Client: One arginine on this target has a stretch of my nanobody's CDR3 gathered around it. The target is the phosphocarrier protein HPr from a Bacillota bacterium.

Target sequence: MRMKEFTMRITNETGLHARPAARVVILATKFKSQIYALKDGEKADLKSLLALLSLGICQNDQITIRAEGKDENRAVKLITMLLNELNQQ

Starting nanobody: DVQLQESGGGLVQAGGSLRLSCAASGSIVSLIIVGWWRQAPGKEREFVARILLADLIKLADSVKGRFTISIDSAENTLALQMNRLKPEDTAVYYCFAIDLGDYWGQGTQVTVSS

Structure prediction before any mutation:
């Protein structure tokens, strides 16, 4: 099955607001996979800054990163690494 | 494939400074991660420093305050400025990059004499 997911909690005090969201979008666009952020039944294209910001991801929200494509495993691995780095800011 | 080539290693006395450079065959600023690892004789390779998305810097605790990592976009090189060197900094220093694959340079020897 060509799909990879990882679920994590956002602990950064500002959540995924403009600057951290932009960094996530920049990284996501480097992969050929389709990549989504999922929160509370809502889905956002992780390659769209507007879509990601519209999820309104705040501190302590649980999100799932889903990637579907040739580089799905690497995409999830590196995007979760970035999110963990952002959580420590 | 990304080709990485280190330079700038050498012998220096404790307290001295060295600047390592890493040239890349492609655009360094487009790589997801660029950085430095080192391996001392008889030890496992250890993380030194890296830059994520040409922006987010992380340094190993053992080198914080002494080493600085940077990208020279005009020269398309990654640099490691090493100040106040100690004998325990003696190691082969490897440039590494993470993008669609993992890439390593051949390494450059840094020797810090007391």
């Amino acid at each position: 099955m060509r799909m990879k997911e990882f679920t994590m909690r956002i602990t950064n005090e500002t959540g995924l607001h403009a600057r951290p969201a932009a960094r996530v979008v920049i990284l996501a666009t480097k992969f050929k996979s389709q990549i989504y952020a999922l929160k509370d039944g809502e889905k956002a294209d992780l390659k769209s800054l507007l879509a990601l910001l519209s999820l309104g991801i705040c501190q302590n929200d649980q999100i799932t990163i889903r990637a579907e494509g040739k580089d799905e495993n690497r995409a999830v691995k590196l995007i979760t690494m970035l999110l963990n780095e952002l959580n420590q800011q | 494939d990304v080709q990485l080539q280190e330079s700038g290693g050498g012998l220096v006395q404790a307290g001295g400074s060295l600047r390592l450079s890493c040239a890349a065959s492609g655009s360094i600023v487009s790589l997801i991660i660029v950085g430095w690892w080192r391996q001392a004789p008889g030890k496992e390779r250890e993380f030194v420093a890296r830059i994520l998305l040409a922006d987010l810097i992380k340094l190993a605790d053992s080198v914080k305050g002494r080493f600085t990592i940077s990208i020279d976009s005009a020269e398309n090189t990654l640099a490691l400025q090493m100040n106040r060197l100690k004998p325990e900094d003696t190691a082969v220093y490897y440039c590494f990059a993470i993008d669609l694959g993992d890439y390593w340079g051949q390494g450059t020897q840094v020797t810090v004499s007391s």

Consultant: That is target Arg74, which hydrogen-bonds to the CDR3 backbone and forms a salt bridge with binder Asp102. All structures here are predicted, and the changes in binding are computed from them, not measured. Numbering is sequential along each chain, with no antibody scheme. Each mutant is compared with the parent, the best design so far.

Client: What does Ile57Val do in CDR2?

Consultant: Predicted binding is about the same, so the parent stays. Ile57 only grazes target Glu85, and the shorter valine has no lasting contact, so there seems little to lose.

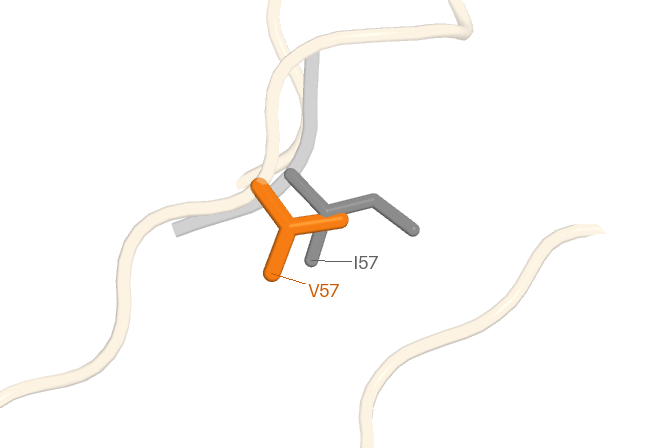
Ile57Val, with no target residue near enough to draw; close-ups show the old side chain in gray, the new in orange and target residues in blue. Here and below, any dashes link polar atoms that lie close in one sampled model; some don't hold up in repeat predictions, and the text doesn't count them.

Client: And Ile57Lys together with Asp99Gln and Leu100Trp in CDR3?

Consultant: The modelled interaction gets weaker, and the mutant is dropped. Lys57 hardly reaches target Glu85 despite its opposite charge, Trp100 keeps the backbone hydrogen bond to target Arg74, and Gln99 loses the one Asp99 makes. That loss may contribute, but the mutations cannot be judged separately.

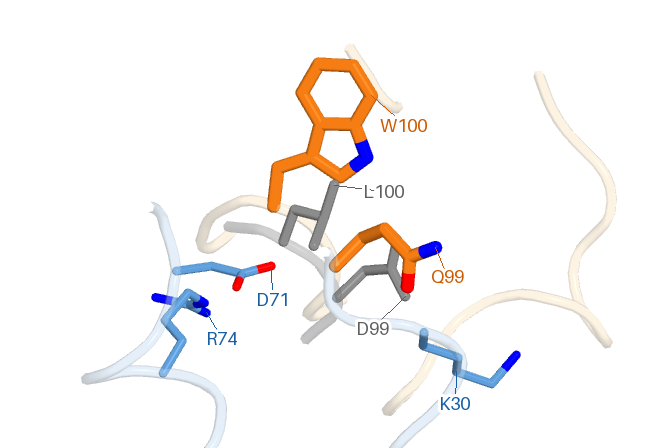
Leu100Trp and Asp99Gln with target Lys30, Asp71 and Arg74.

Client: What about Leu53Met in CDR2?

Consultant: It is predicted to strengthen binding, and this mutant becomes the parent. Leu53 rests against target Arg23, Leu27 and Leu82. Methionine keeps both leucines, reaches target Ile26 and makes a backbone hydrogen bond to Arg23. Its longer, flexible chain probably fits this helical surface better. Elsewhere, binder Asp99 gains a salt bridge to target Lys30, while binder Leu56 slips off Arg23.

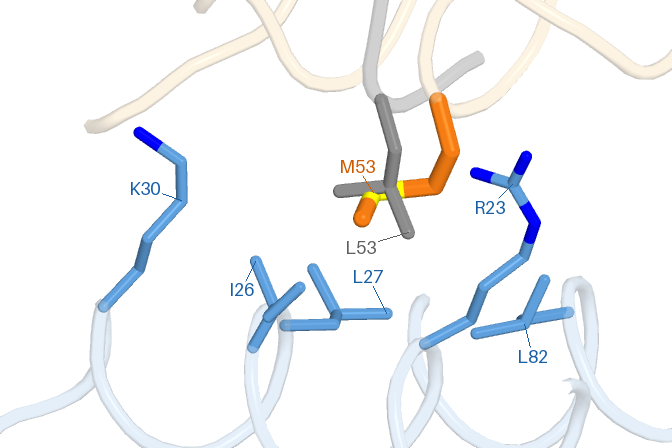
Leu53Met among target Arg23, Ile26, Leu27, Lys30 and Leu82.

Client: How does Ile33Thr fare in CDR1?

Consultant: Predicted binding is weaker, so Ile33 stays. Isoleucine lies against target Met81, which threonine scarcely touches, and binder Ile32 also loses target Leu78. A smaller, polar side chain seems a poor match for this greasy patch.

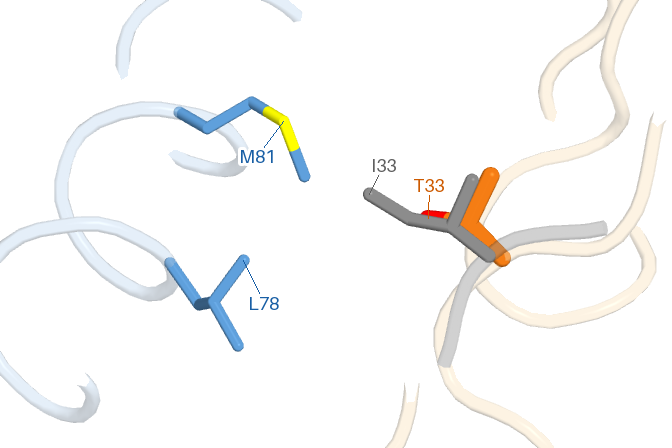
Ile33Thr with target Leu78 and Met81.

Client: And next door, Ile32Leu?

Consultant: The modelled interaction gets much weaker, and Ile32 is retained. Leucine still meets target Leu27 and Leu78 but loses target Lys30, and binder Met53 comes away from Leu27. These side chains are isomers, so the position of the branch probably matters.

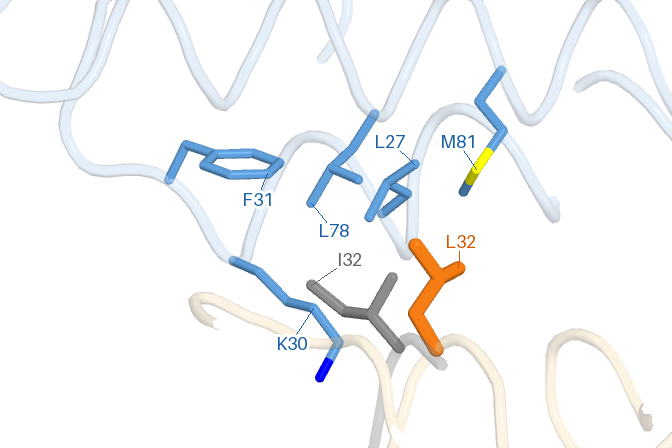
Ile32Leu among target Leu27, Lys30, Phe31, Leu78 and Met81.

Client: What happens with Leu100Ile?

Consultant: Predicted binding holds level, and the parent stands. Both residues hydrogen-bond to target Arg74 through the backbone, which presumably makes branching unimportant here.

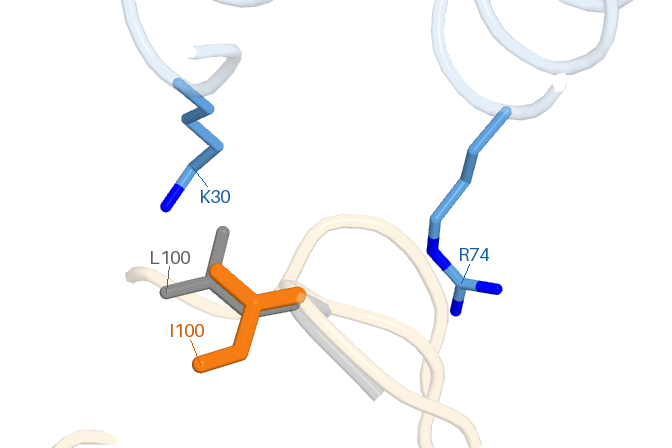
Leu100Ile with target Lys30 and Arg74.

Client: And Gly101Ser?

Consultant: The model sees no real change, so glycine stays. Serine preserves the backbone hydrogen bond to target Arg74, and its hydroxyl adds no new contact.

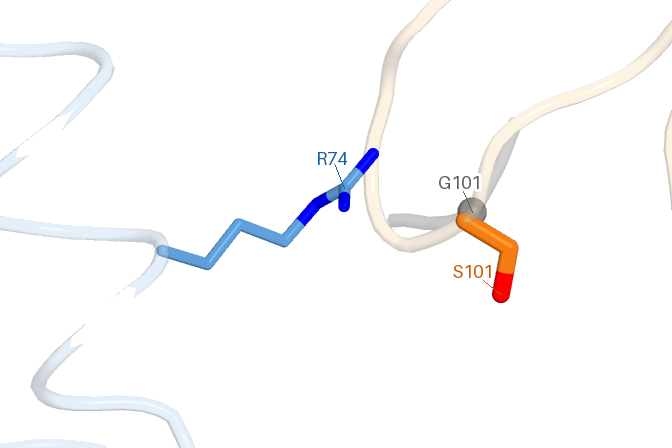
Gly101Ser beside target Arg74.

Client: What about Ser30Thr in CDR1?

Consultant: This mutant is about as likely to bind, by the model, and is not adopted. The backbone hydrogen bond to target Lys30 persists, apparently indifferent to the extra methyl group.

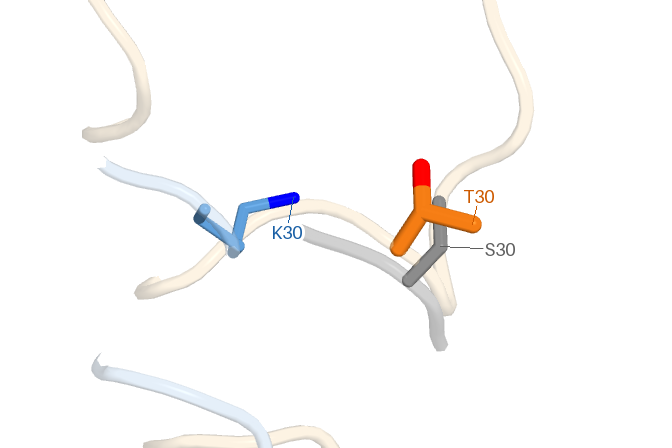
Ser30Thr beside target Lys30.

Client: What does Gly101Asp do?

Consultant: It leaves predicted binding essentially unchanged, and the parent stays. An acid near target Arg74 might seem attractive, but aspartate makes only the backbone hydrogen bond that glycine does. Nearby opposite charges do not guarantee a salt bridge.

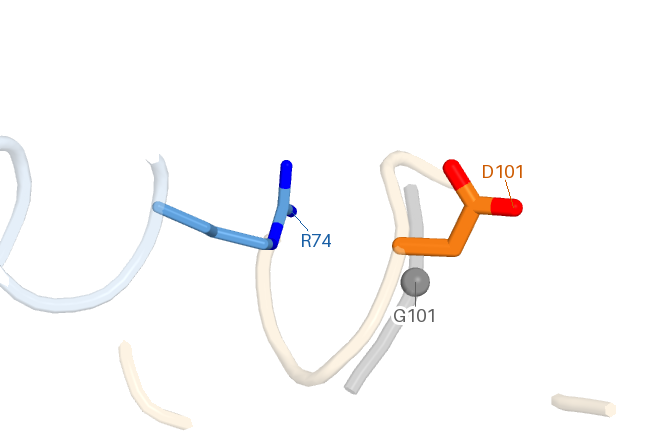
Gly101Asp beside target Arg74.

Client: How about Arg50Pro, Asp55Thr and Leu56Met together in CDR2?

Consultant: They are predicted to weaken binding greatly, and none is kept. Pro50 gives up the salt bridge to target Glu85. Thr55 has only a hydrogen bond to target Arg23, where aspartate offers packing and a salt bridge. Met56 settles against target Leu82 and Leu86, which leucine merely brushes, but binder Ile33 loses target Met81. The lost charge pairs, perhaps with strain from proline, plausibly outweigh the new packing, though no single mutation can be blamed.

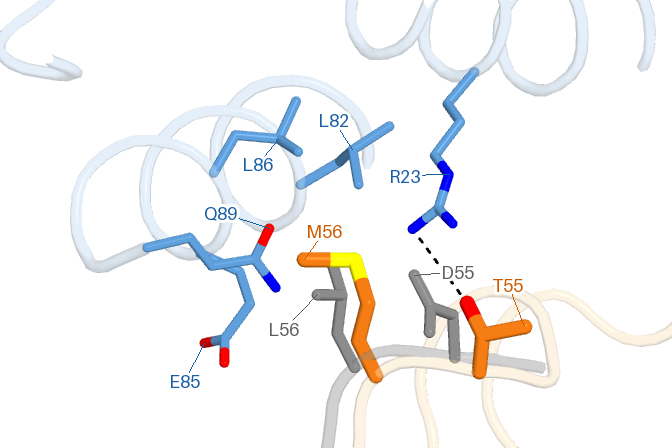
Leu56Met and Asp55Thr with target Arg23, Leu82, Glu85, Leu86 and Gln89.

Client: And Asp102Glu in CDR3?

Consultant: Predicted binding is far weaker, so Asp102 stays. Its salt bridge to target Arg74 disappears, and glutamate finds no stable partner on the target. The charge is the same, so the extra methylene probably puts the carboxylate out of position.

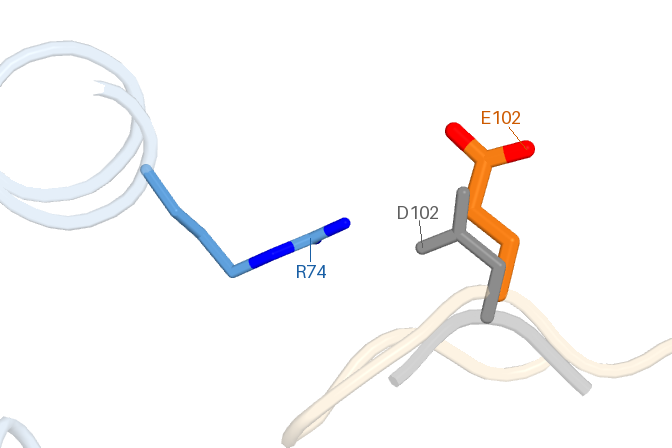
Asp102Glu with target Arg74.

Client: What about Gly101Pro?

Consultant: By the model, this mutant is less likely to bind, and it is set aside. The backbone hydrogen bond to target Arg74 fades to a glancing contact. Unlike glycine, serine or aspartate, proline locks the backbone and lacks an amide hydrogen, so it may distort the loop.

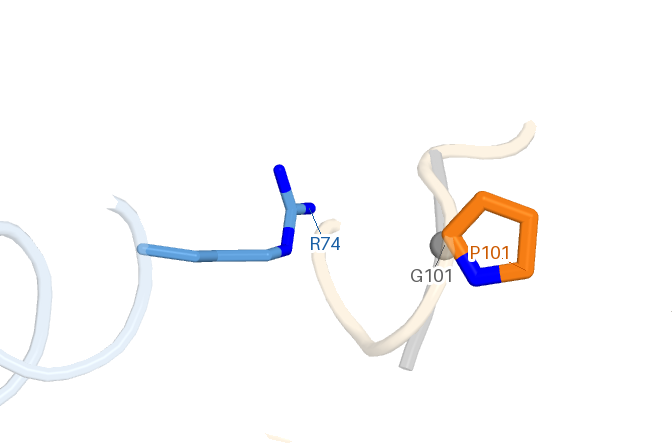
Gly101Pro with target Arg74.

Client: How do Ser30Arg, Ile98Glu and Gly101Leu fare together?

Consultant: The modelled interaction gets stronger, making this the new parent. Arg30 keeps the backbone hydrogen bond to target Lys30. In CDR3, Glu98 preserves isoleucine's contact with target Leu78, leans on target Arg74, and forms salt bridges with both Arg74 and target Lys77. Binder Leu100 gains target Phe31, while binder positions 99 and 101 lose their backbone bonds to Arg74. The new charge pairs are a plausible cause, but the gain belongs to the whole set.

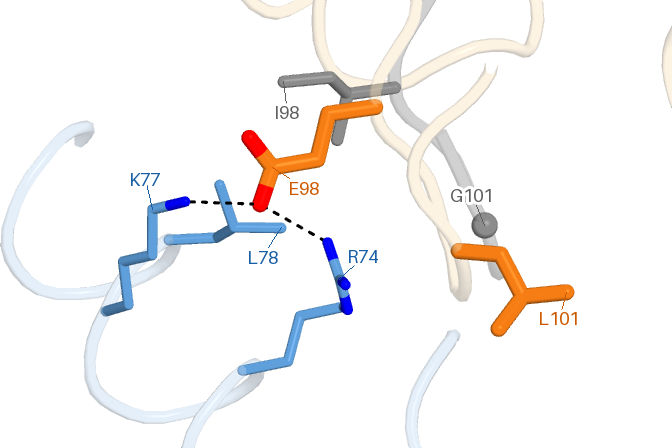
Ile98Glu and Gly101Leu with target Arg74, Lys77 and Leu78.

Client: And the reversal, Leu101Gly?

Consultant: Predicted binding hardly moves, and Leu101 remains. Either residue only skims target Arg74 in this parent, suggesting that the preceding gain does not depend on leucine.

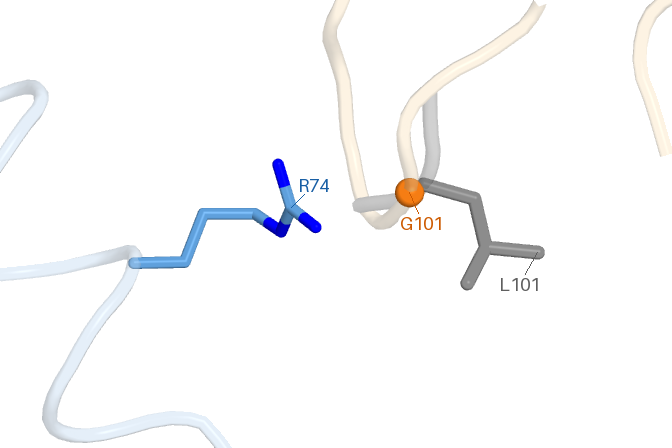
Leu101Gly with target Arg74.

Client: What does Asp102Ser do?

Consultant: It is predicted to weaken binding sharply, so aspartate stays. Serine cannot form the salt bridge and hardly meets target Arg74. Other contacts go too: binder Leu52 with target Glu85, binder Glu98 with target Leu78, and binder Met53's backbone bond to target Arg23. Taken with Asp102Glu, this suggests that both charge and length matter.

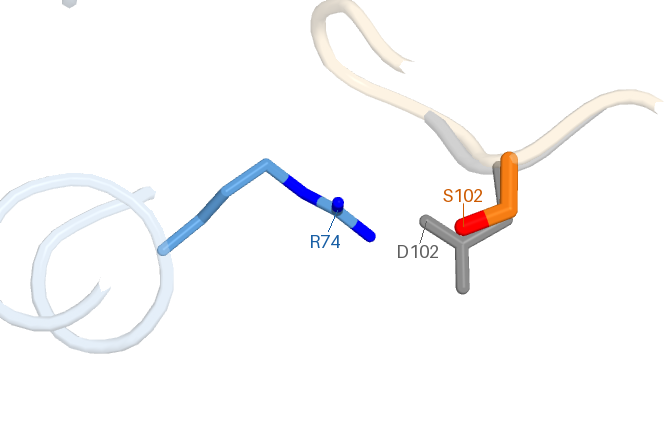
Asp102Ser with target Arg74.

Client: How about Leu56Tyr in CDR2?

Consultant: Predicted binding is stronger, and the mutant takes over as parent. Leucine rests on target Arg23, whereas tyrosine lies across target Leu82, Glu85 and Leu86, where its broad ring probably covers the helix well. Binder Met53 gains packing against Arg23 and binder Asp99 recovers its backbone bond to target Arg74, although binder Leu52 loses Glu85.

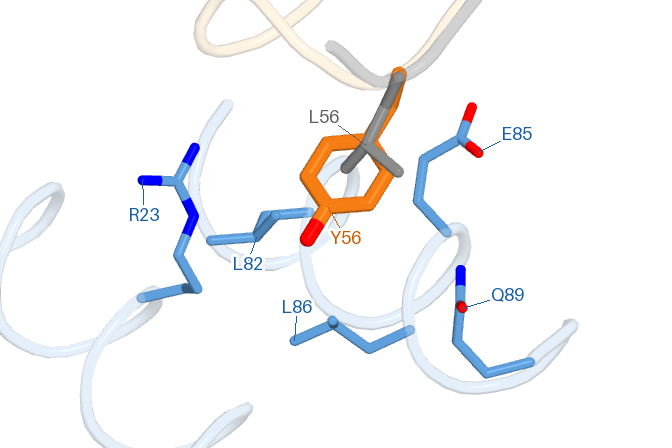
Leu56Tyr among target Arg23, Leu82, Glu85, Leu86 and Gln89.

Client: And Glu98Ser?

Consultant: The modelled interaction gets weaker, so Glu98 stays. Serine hydrogen-bonds to target Arg74 but forfeits the salt bridges to target Arg74 and Lys77 and the packing against Arg74 and target Leu78. Binder Ile33 loses Leu78 as well. Glutamate's reach and charge thus appear useful, although Arg30's share in the earlier gain remains unknown.

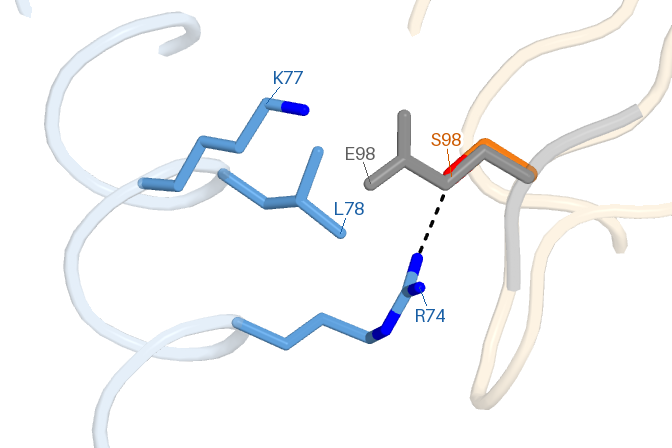
Glu98Ser with target Arg74, Lys77 and Leu78.

Client: Which design comes out best overall?

Consultant: The one carrying Ser30Arg, Leu53Met, Leu56Tyr, Ile98Glu and Gly101Leu. Its predicted binding is far stronger than the starting nanobody's, and its interface is modelled with confidence.

Final sequence: DVQLQESGGGLVQAGGSLRLSCAASGSIVRLIIVGWWRQAPGKEREFVARILMADYIKLADSVKGRFTISIDSAENTLALQMNRLKPEDTAVYYCFAEDLLDYWGQGTQVTVSS

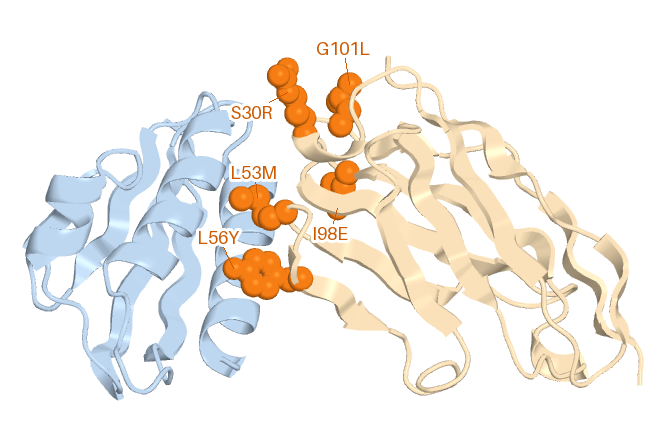
The whole final complex, with the target pale blue, the binder pale orange and side chains that differ from the start as orange spheres.

Client: So what does this target want from a binder?

Consultant: The predictions favor closely fitted hydrophobic contacts bordered by charge pairs. In CDR1, Ile32 and Ile33 cover the patch around target Leu27, Leu78 and Met81. In CDR2, flexible Met53 suits target Ile26 and Leu27, and aromatic Tyr56 suits target Leu82 and Leu86. CDR3 does best with a long acid at 98 for target Arg74 and Lys77, and a short one at 102 for Arg74.

Binder Arg50, Asp55 and Asp99 pair with target Glu85, Arg23 and Lys30, respectively. They look worth keeping, though the evidence comes only from combined mutations. Binder positions 30, 57, 100 and 101 tolerate some variation, probably because they contact mainly through the backbone or hardly at all.

The predictions argue against proline at 101, a small polar residue at 33, 98 or 102, and the seemingly conservative Ile32Leu and Asp102Glu, where exact shape and reach appear to count.